Interviewer: What is the target?

Designer: It is Uxt, a protein from bilaterian animals. The site lies on two of its helices, where hydrophobic side chains sit among charged ones. A 65-residue minibinder meets it with two helices of its own.

Interviewer: Here is the target sequence: MSSKSEQKIVKIEHFVNEKLKKDLKLTIDAGDAIYAEISEYLELQHLLEKFLEMGINGEDGMNTMVDMGCNFYVKARVPNFVKIYVDIGMGFHLEMTHDEALDYIKERTQLLNERAEVFRKKSFEIKAKIKVCLEGLREIQSLDVDERPEFRDVFS

And here is the starting binder: MSKKEEKEELIKEIEEYADIAEDFMELLEESKGSGNPSIQKTLEKAIREMIKDVARALRELIELS

What kind of evidence do we have?

Designer: Every structure and outcome here is a computer prediction, not a measurement. Each round is compared with the baseline, the best design so far.

Interviewer: The first round combines E16Y, D19N and E26R on the binder's first helix. What do the original residues touch?

Designer: Glu16 grazes the target's Phe15 and Lys19, while Asp19 and Glu26 form salt bridges with its Lys11 and Lys8. The variant ranks far lower, with no reliable pose. Removing acids and putting arginine near a lysine may spoil the charge match, but the three changes can't be separated.

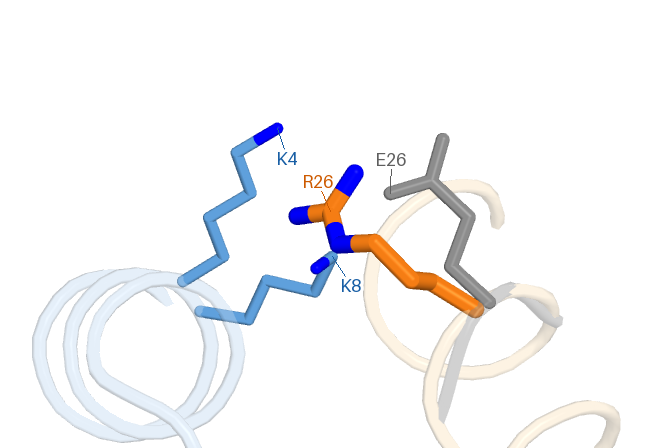
E26R, overlaid on the baseline pose near Lys4 and Lys8, with the old side chain gray, the new one orange and target residues blue. These views use one predicted model apiece and draw its polar contacts as dashes; the text follows the consensus of the predictions, so the two can differ.

Interviewer: What about D19E, at the aspartate paired with the target's Lys11?

Designer: It ranks about level, so the baseline stays. Glutamate keeps the salt bridge and also rests against the lysine. The extra length seems to add little.

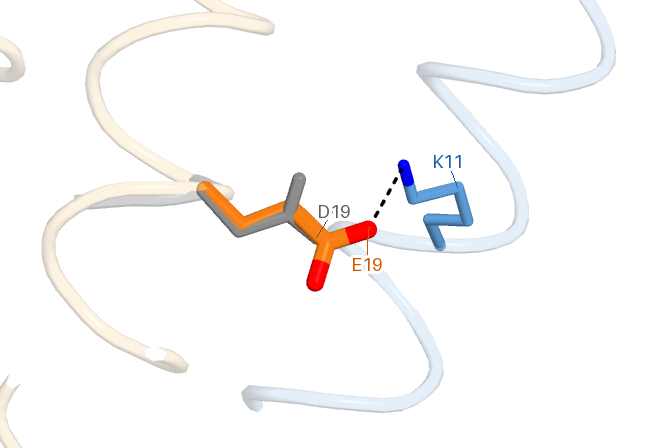
D19E beside the target's Lys11.

Interviewer: And E30L?

Designer: Glu30 hydrogen-bonds to the target's Ser5 and pairs with its Lys8. Predicted binding is essentially unchanged. Leucine gives up both interactions and only brushes Ser5, which suggests these polar contacts are dispensable. Glu30 stays for now.

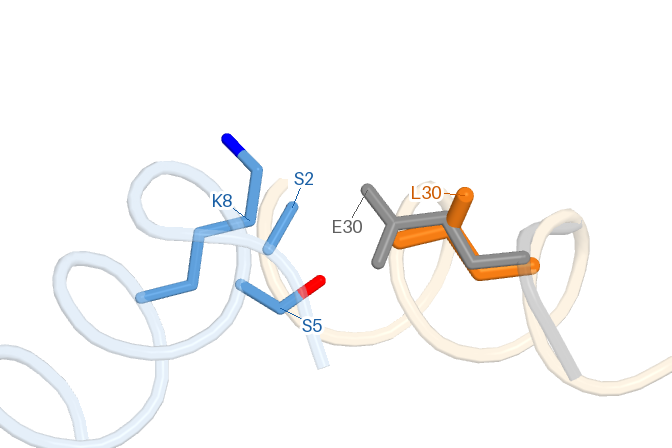
E30L with the target's Ser2, Ser5 and Lys8.

Interviewer: How does I20Y fare?

Designer: Ile20 nestles against the target's Ile12 and Phe15. Tyrosine is predicted to weaken binding sharply, and the binder has no dependable placement. I infer that the spot is a close fit for isoleucine, with little room for a large ring and its hydroxyl.

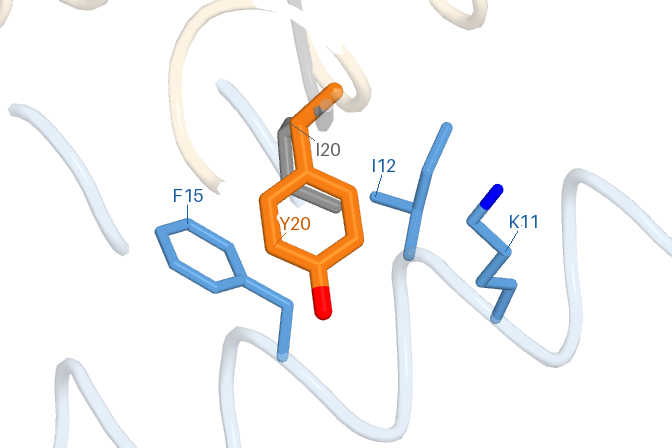
I20Y with the target's Lys11, Ile12 and Phe15.

Interviewer: Next come E13G, Y17L and I20V together.

Designer: Glu13 pairs with the target's Lys19, though it is also near the target's like-charged Asp23. Tyr17 lies against Phe15 and hydrogen-bonds to Lys129, and Ile20 covers Ile12 and Phe15. This combination ranks far lower, and its pose is uncertain. Smaller side chains could leave Phe15 poorly covered, and glycine tends to destabilize helices, but no single change can be blamed.

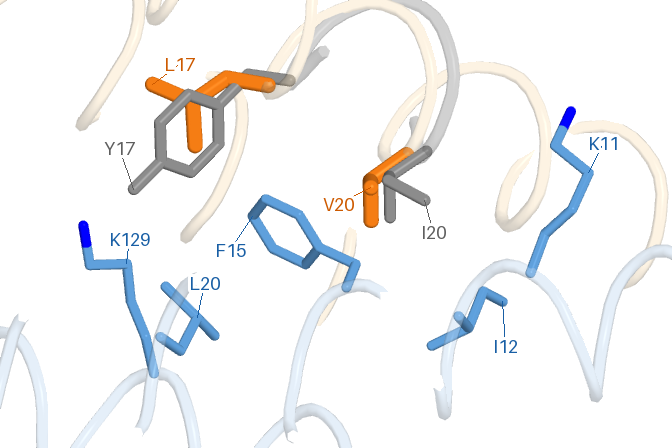
I20V and Y17L with the target's Lys11, Ile12, Phe15, Leu20 and Lys129.

Interviewer: What happens with L27F?

Designer: Leu27 sits against the target's Ser5, Lys8 and Ile140. The change is predicted to strengthen binding, and it becomes the baseline. Phenylalanine has the same partners, but its broader ring probably fills the space between the target's helices better. The binder's Phe24 now reaches Ile140 too, and its Ile20 reaches Lys11. Glu30 loses its polar contacts, which fits their apparent unimportance with E30L.

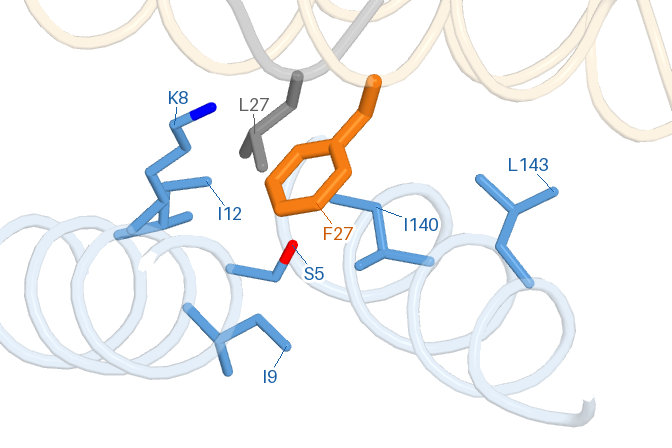
L27F among the target's Ser5, Lys8, Ile9, Ile12, Ile140 and Leu143.

Interviewer: Then I20V, F24L and K45T?

Designer: Ile20 now touches the target's Lys11, Ile12 and Phe15. Phe24 spans Ile12, Cys133, Gly136 and Ile140, and Lys45, on the binder's second helix, leans on Val132. The trio ranks lower. Val20 keeps only Phe15 and Leu24 only Ile12, while Thr45 still meets Val132. The binder's Tyr17 also loses its hydrogen bond to Lys129. An underfilled hydrophobic center is the likely cost, though I can't divide it among the changes.

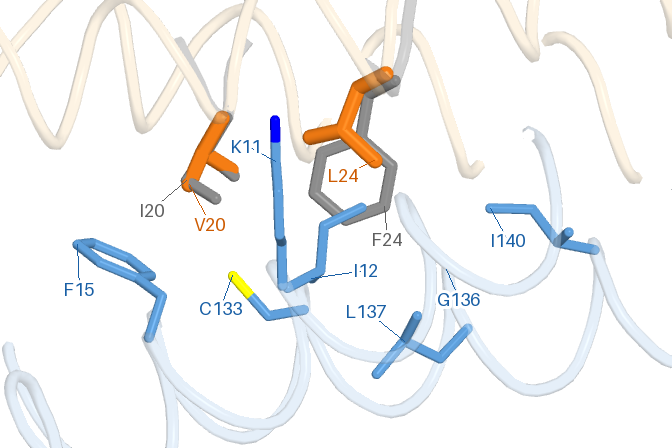
F24L and I20V with target residues including Ile12, Phe15, Cys133, Gly136 and Ile140.

Interviewer: What does L43N do by itself?

Designer: Leu43 lies over the target's Gly136 and Ile140. With asparagine the design ranks far lower, and no trustworthy pose emerges. Glycine has no side chain, so it leaves a shallow hollow that leucine can cover. A shorter, polar amide probably covers it poorly and is costly to bury.

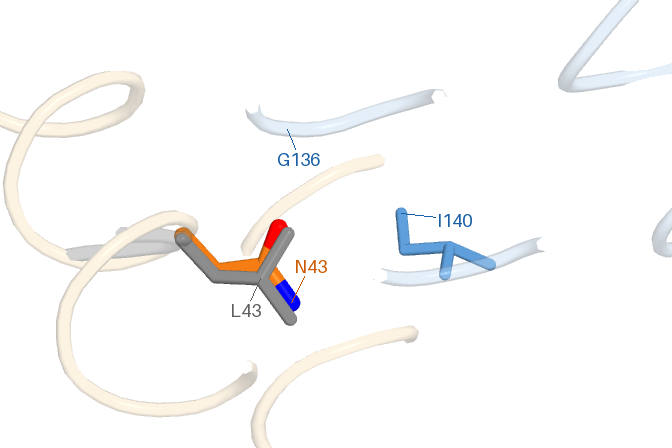
L43N facing the target's Gly136 and Ile140.

Interviewer: Suppose L43N comes with E16Y and E30K?

Designer: Leu43 covers that same hollow, while Glu16 just skims the target's Phe15 and Lys19, and Glu30 its Ser5. Predicted binding is much weaker, again without a settled pose. L43N alone is enough for such a drop, so we learn little about the other two, except that they don't rescue it.

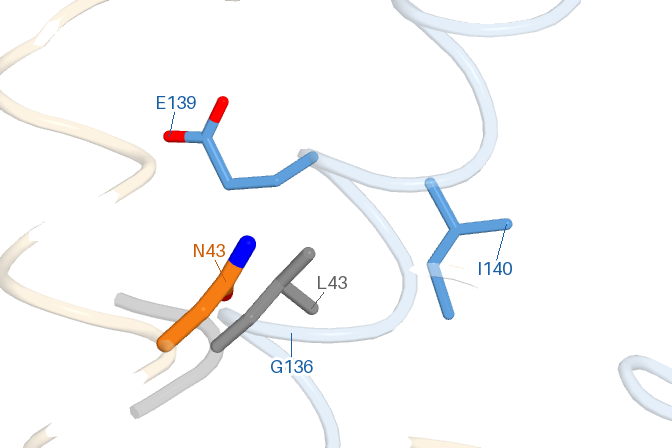
L43N, overlaid on the baseline pose, with the target's Gly136, Glu139 and Ile140.

Interviewer: How about Y17H with F24A?

Designer: Tyr17 contacts the target's Phe15 and Leu20 and hydrogen-bonds to Lys129. Phe24 reaches from Ile12 across to Cys133, Gly136 and Ile140. The pair ranks far below the baseline and can't be placed with confidence. Alanine would presumably leave a cavity, and histidine is smaller and more polar than tyrosine. Either or both could be responsible.

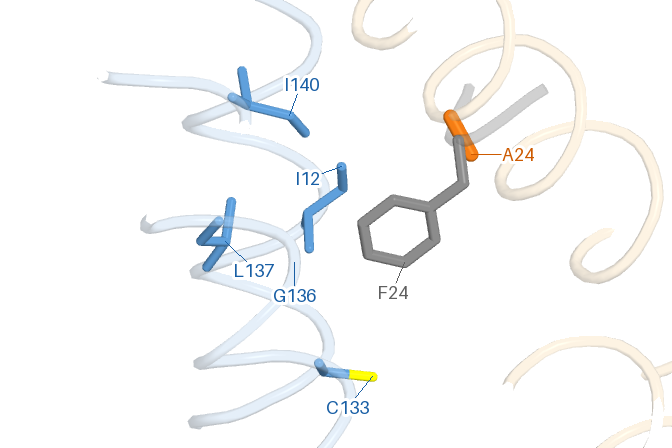
F24A, overlaid on the baseline pose, with the target's Ile12, Cys133, Gly136, Leu137 and Ile140.

Interviewer: Now take E16Q, S38K and K45L.

Designer: Glu16 has only glancing contact with the target's Phe15 and Lys19, as Ser38 does with Glu139. Lys45 rests on Val132. Together the changes are predicted to strengthen binding, and all three enter the baseline. Gln16 settles onto Phe15, Lys38 forms a salt bridge with Glu139, and Leu45 gives Val132 a fully hydrophobic partner. Each is a plausible gain, but none is isolated.

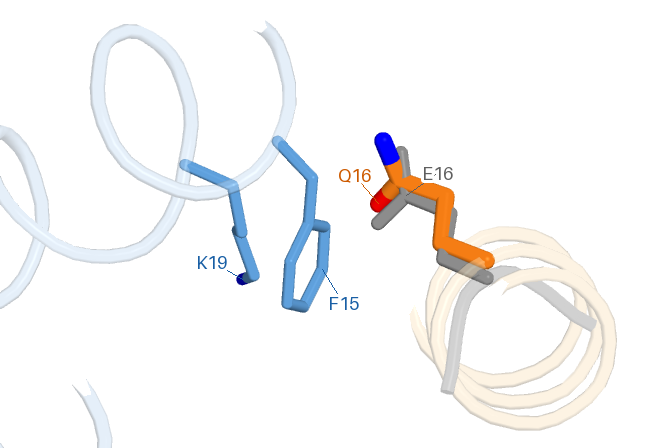
E16Q beside the target's Phe15 and Lys19.

Interviewer: What of E13W and D19Q?

Designer: Glu13 and Asp19 make salt bridges with the target's Lys19 and Lys11, respectively. The variant ranks lower. Trp13 spreads over Phe15, Lys19 and Lys129, but Gln19 has no lasting contact, and the binder's Asp23 loses its own bridge to Lys11. The new packing apparently fails to repay the lost charge pairs, though which loss matters is unclear.

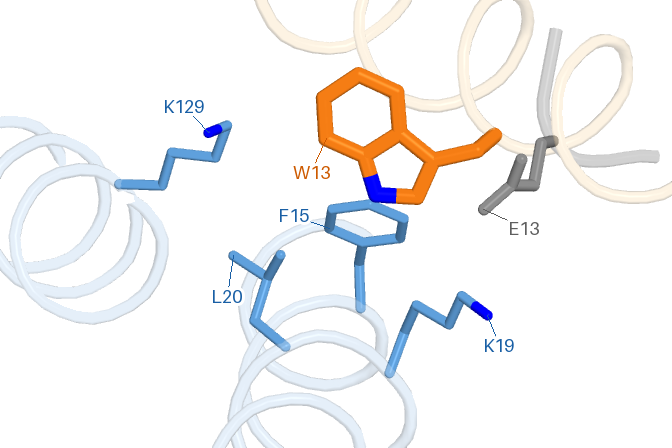
E13W with the target's Phe15, Lys19, Leu20 and Lys129.

Interviewer: And D23I with E49V?

Designer: The binder's Asp23 lies against the target's Lys8 and Ile12 and pairs with Lys11, while Glu49 hardly reaches Lys129. This pair ranks higher and is carried into the baseline. Ile23 contacts Lys8, Lys11 and Ile12, and Val49 contacts Lys129 and Val132. A lysine has a long hydrocarbon stem beneath its charged tip, so nonpolar neighbors can suit it. That may explain the joint gain, which comes even though Asp19 also loses its bridge to Lys11.

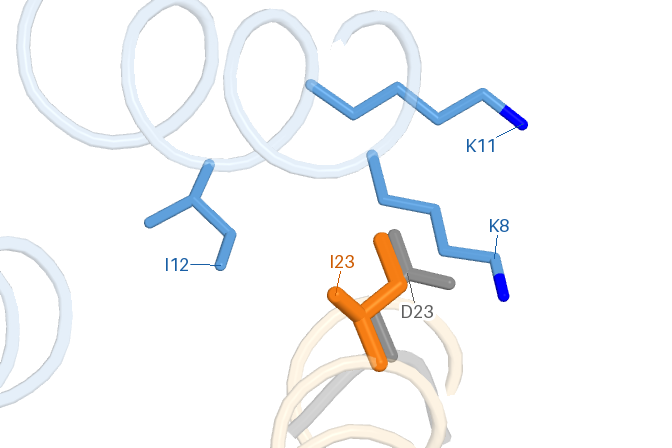
D23I with the target's Lys8, Lys11 and Ile12.

Interviewer: How do E9Q and L43N do on this baseline?

Designer: Glu9 has no consistent contact with the target, and Leu43 still covers its Gly136 and Ile140. The changes are predicted to weaken binding. This time there is a pose to inspect: Asn43 scarcely reaches either residue, Gln9 only grazes Lys19, and the binder's Val49 slips off Lys129. Given its earlier effect alone, L43N is the likelier cause.

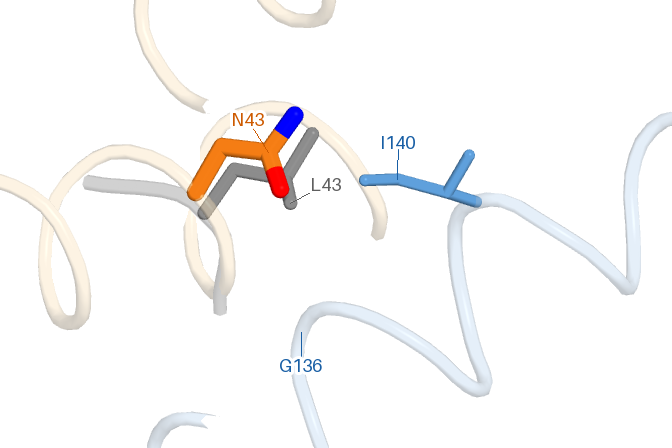
L43N near the target's Gly136 and Ile140.

Interviewer: What about E13D?

Designer: Glu13 leans on the target's Lys19 and pairs with it, close to the target's Asp23. The ranking holds about steady, so Glu13 remains. Aspartate keeps the salt bridge but loses both the packing and the nearby like charge, effects that may be small or may cancel.

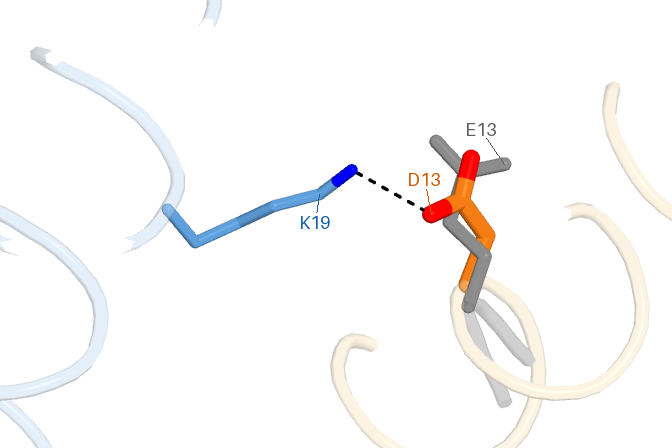
E13D beside the target's Lys19.

Interviewer: And D19E, now that Asp19 has no stable target contact?

Designer: It makes no clear difference to predicted binding and isn't kept. The longer glutamate restores the salt bridge to the target's Lys11, so that pairing seems to be worth little here.

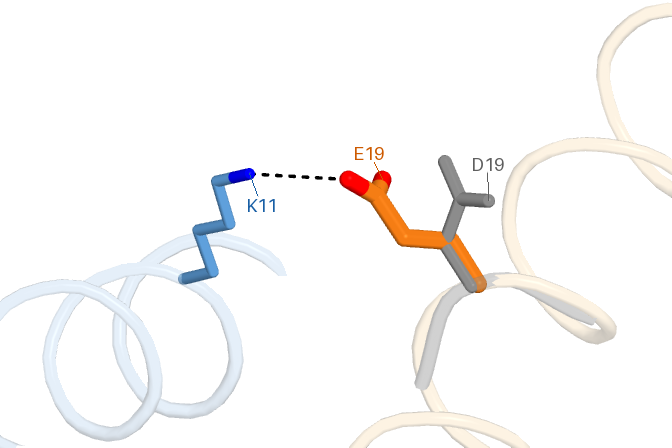
D19E with the target's Lys11.

Interviewer: Which design comes out best overall?

Designer: The one carrying E16Q, D23I, L27F, S38K, K45L and E49V. It ranks far higher than the start, and its interface is predicted with confidence.

Its sequence is: MSKKEEKEELIKEIEQYADIAEIFMEFLEESKGSGNPKIQKTLELAIRVMIKDVARALRELIELS

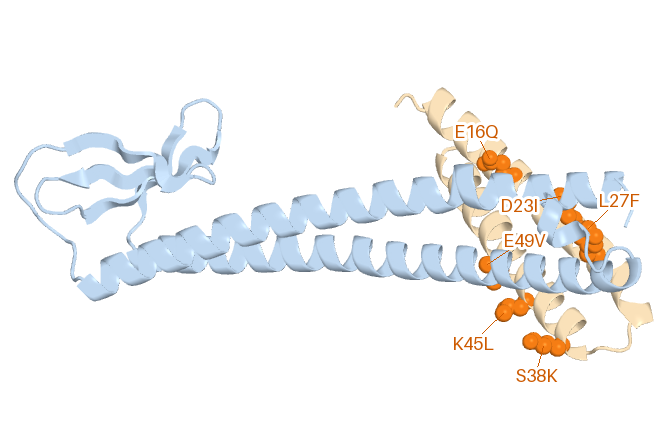
The final complex, with the target pale blue, the binder pale orange and the side chains that differ from the start as orange spheres.

Interviewer: So what does this target want from a binder?

Designer: The predictions favor a closely fitted hydrophobic center. That means isoleucine at binder position 20 against the target's Ile12 and Phe15, phenylalanines at 24 and 27 spanning its two helices, and leucine at 43 over Gly136 and Ile140. Tyr17 borders this patch on Phe15, though it and Phe24 are only ever changed alongside other residues.

Around the center, they favor nonpolar side chains at 23, 45 and 49, against the target's lysine stems, Ile12 and Val132. Glutamine at 16 and a lysine at 38 facing Glu139 also fit, with all of this evidence coming from grouped changes. The binder's Glu13, Glu26 and Asp53 keep salt bridges to target lysines, but either acid serves at 13 or 19, and the charge at 30 looks optional.

The predictions argue against a bulky ring at 20, shrinking the central side chains, a small polar residue at 43, and stripping several acids that face the target's lysines without a well-fitting replacement.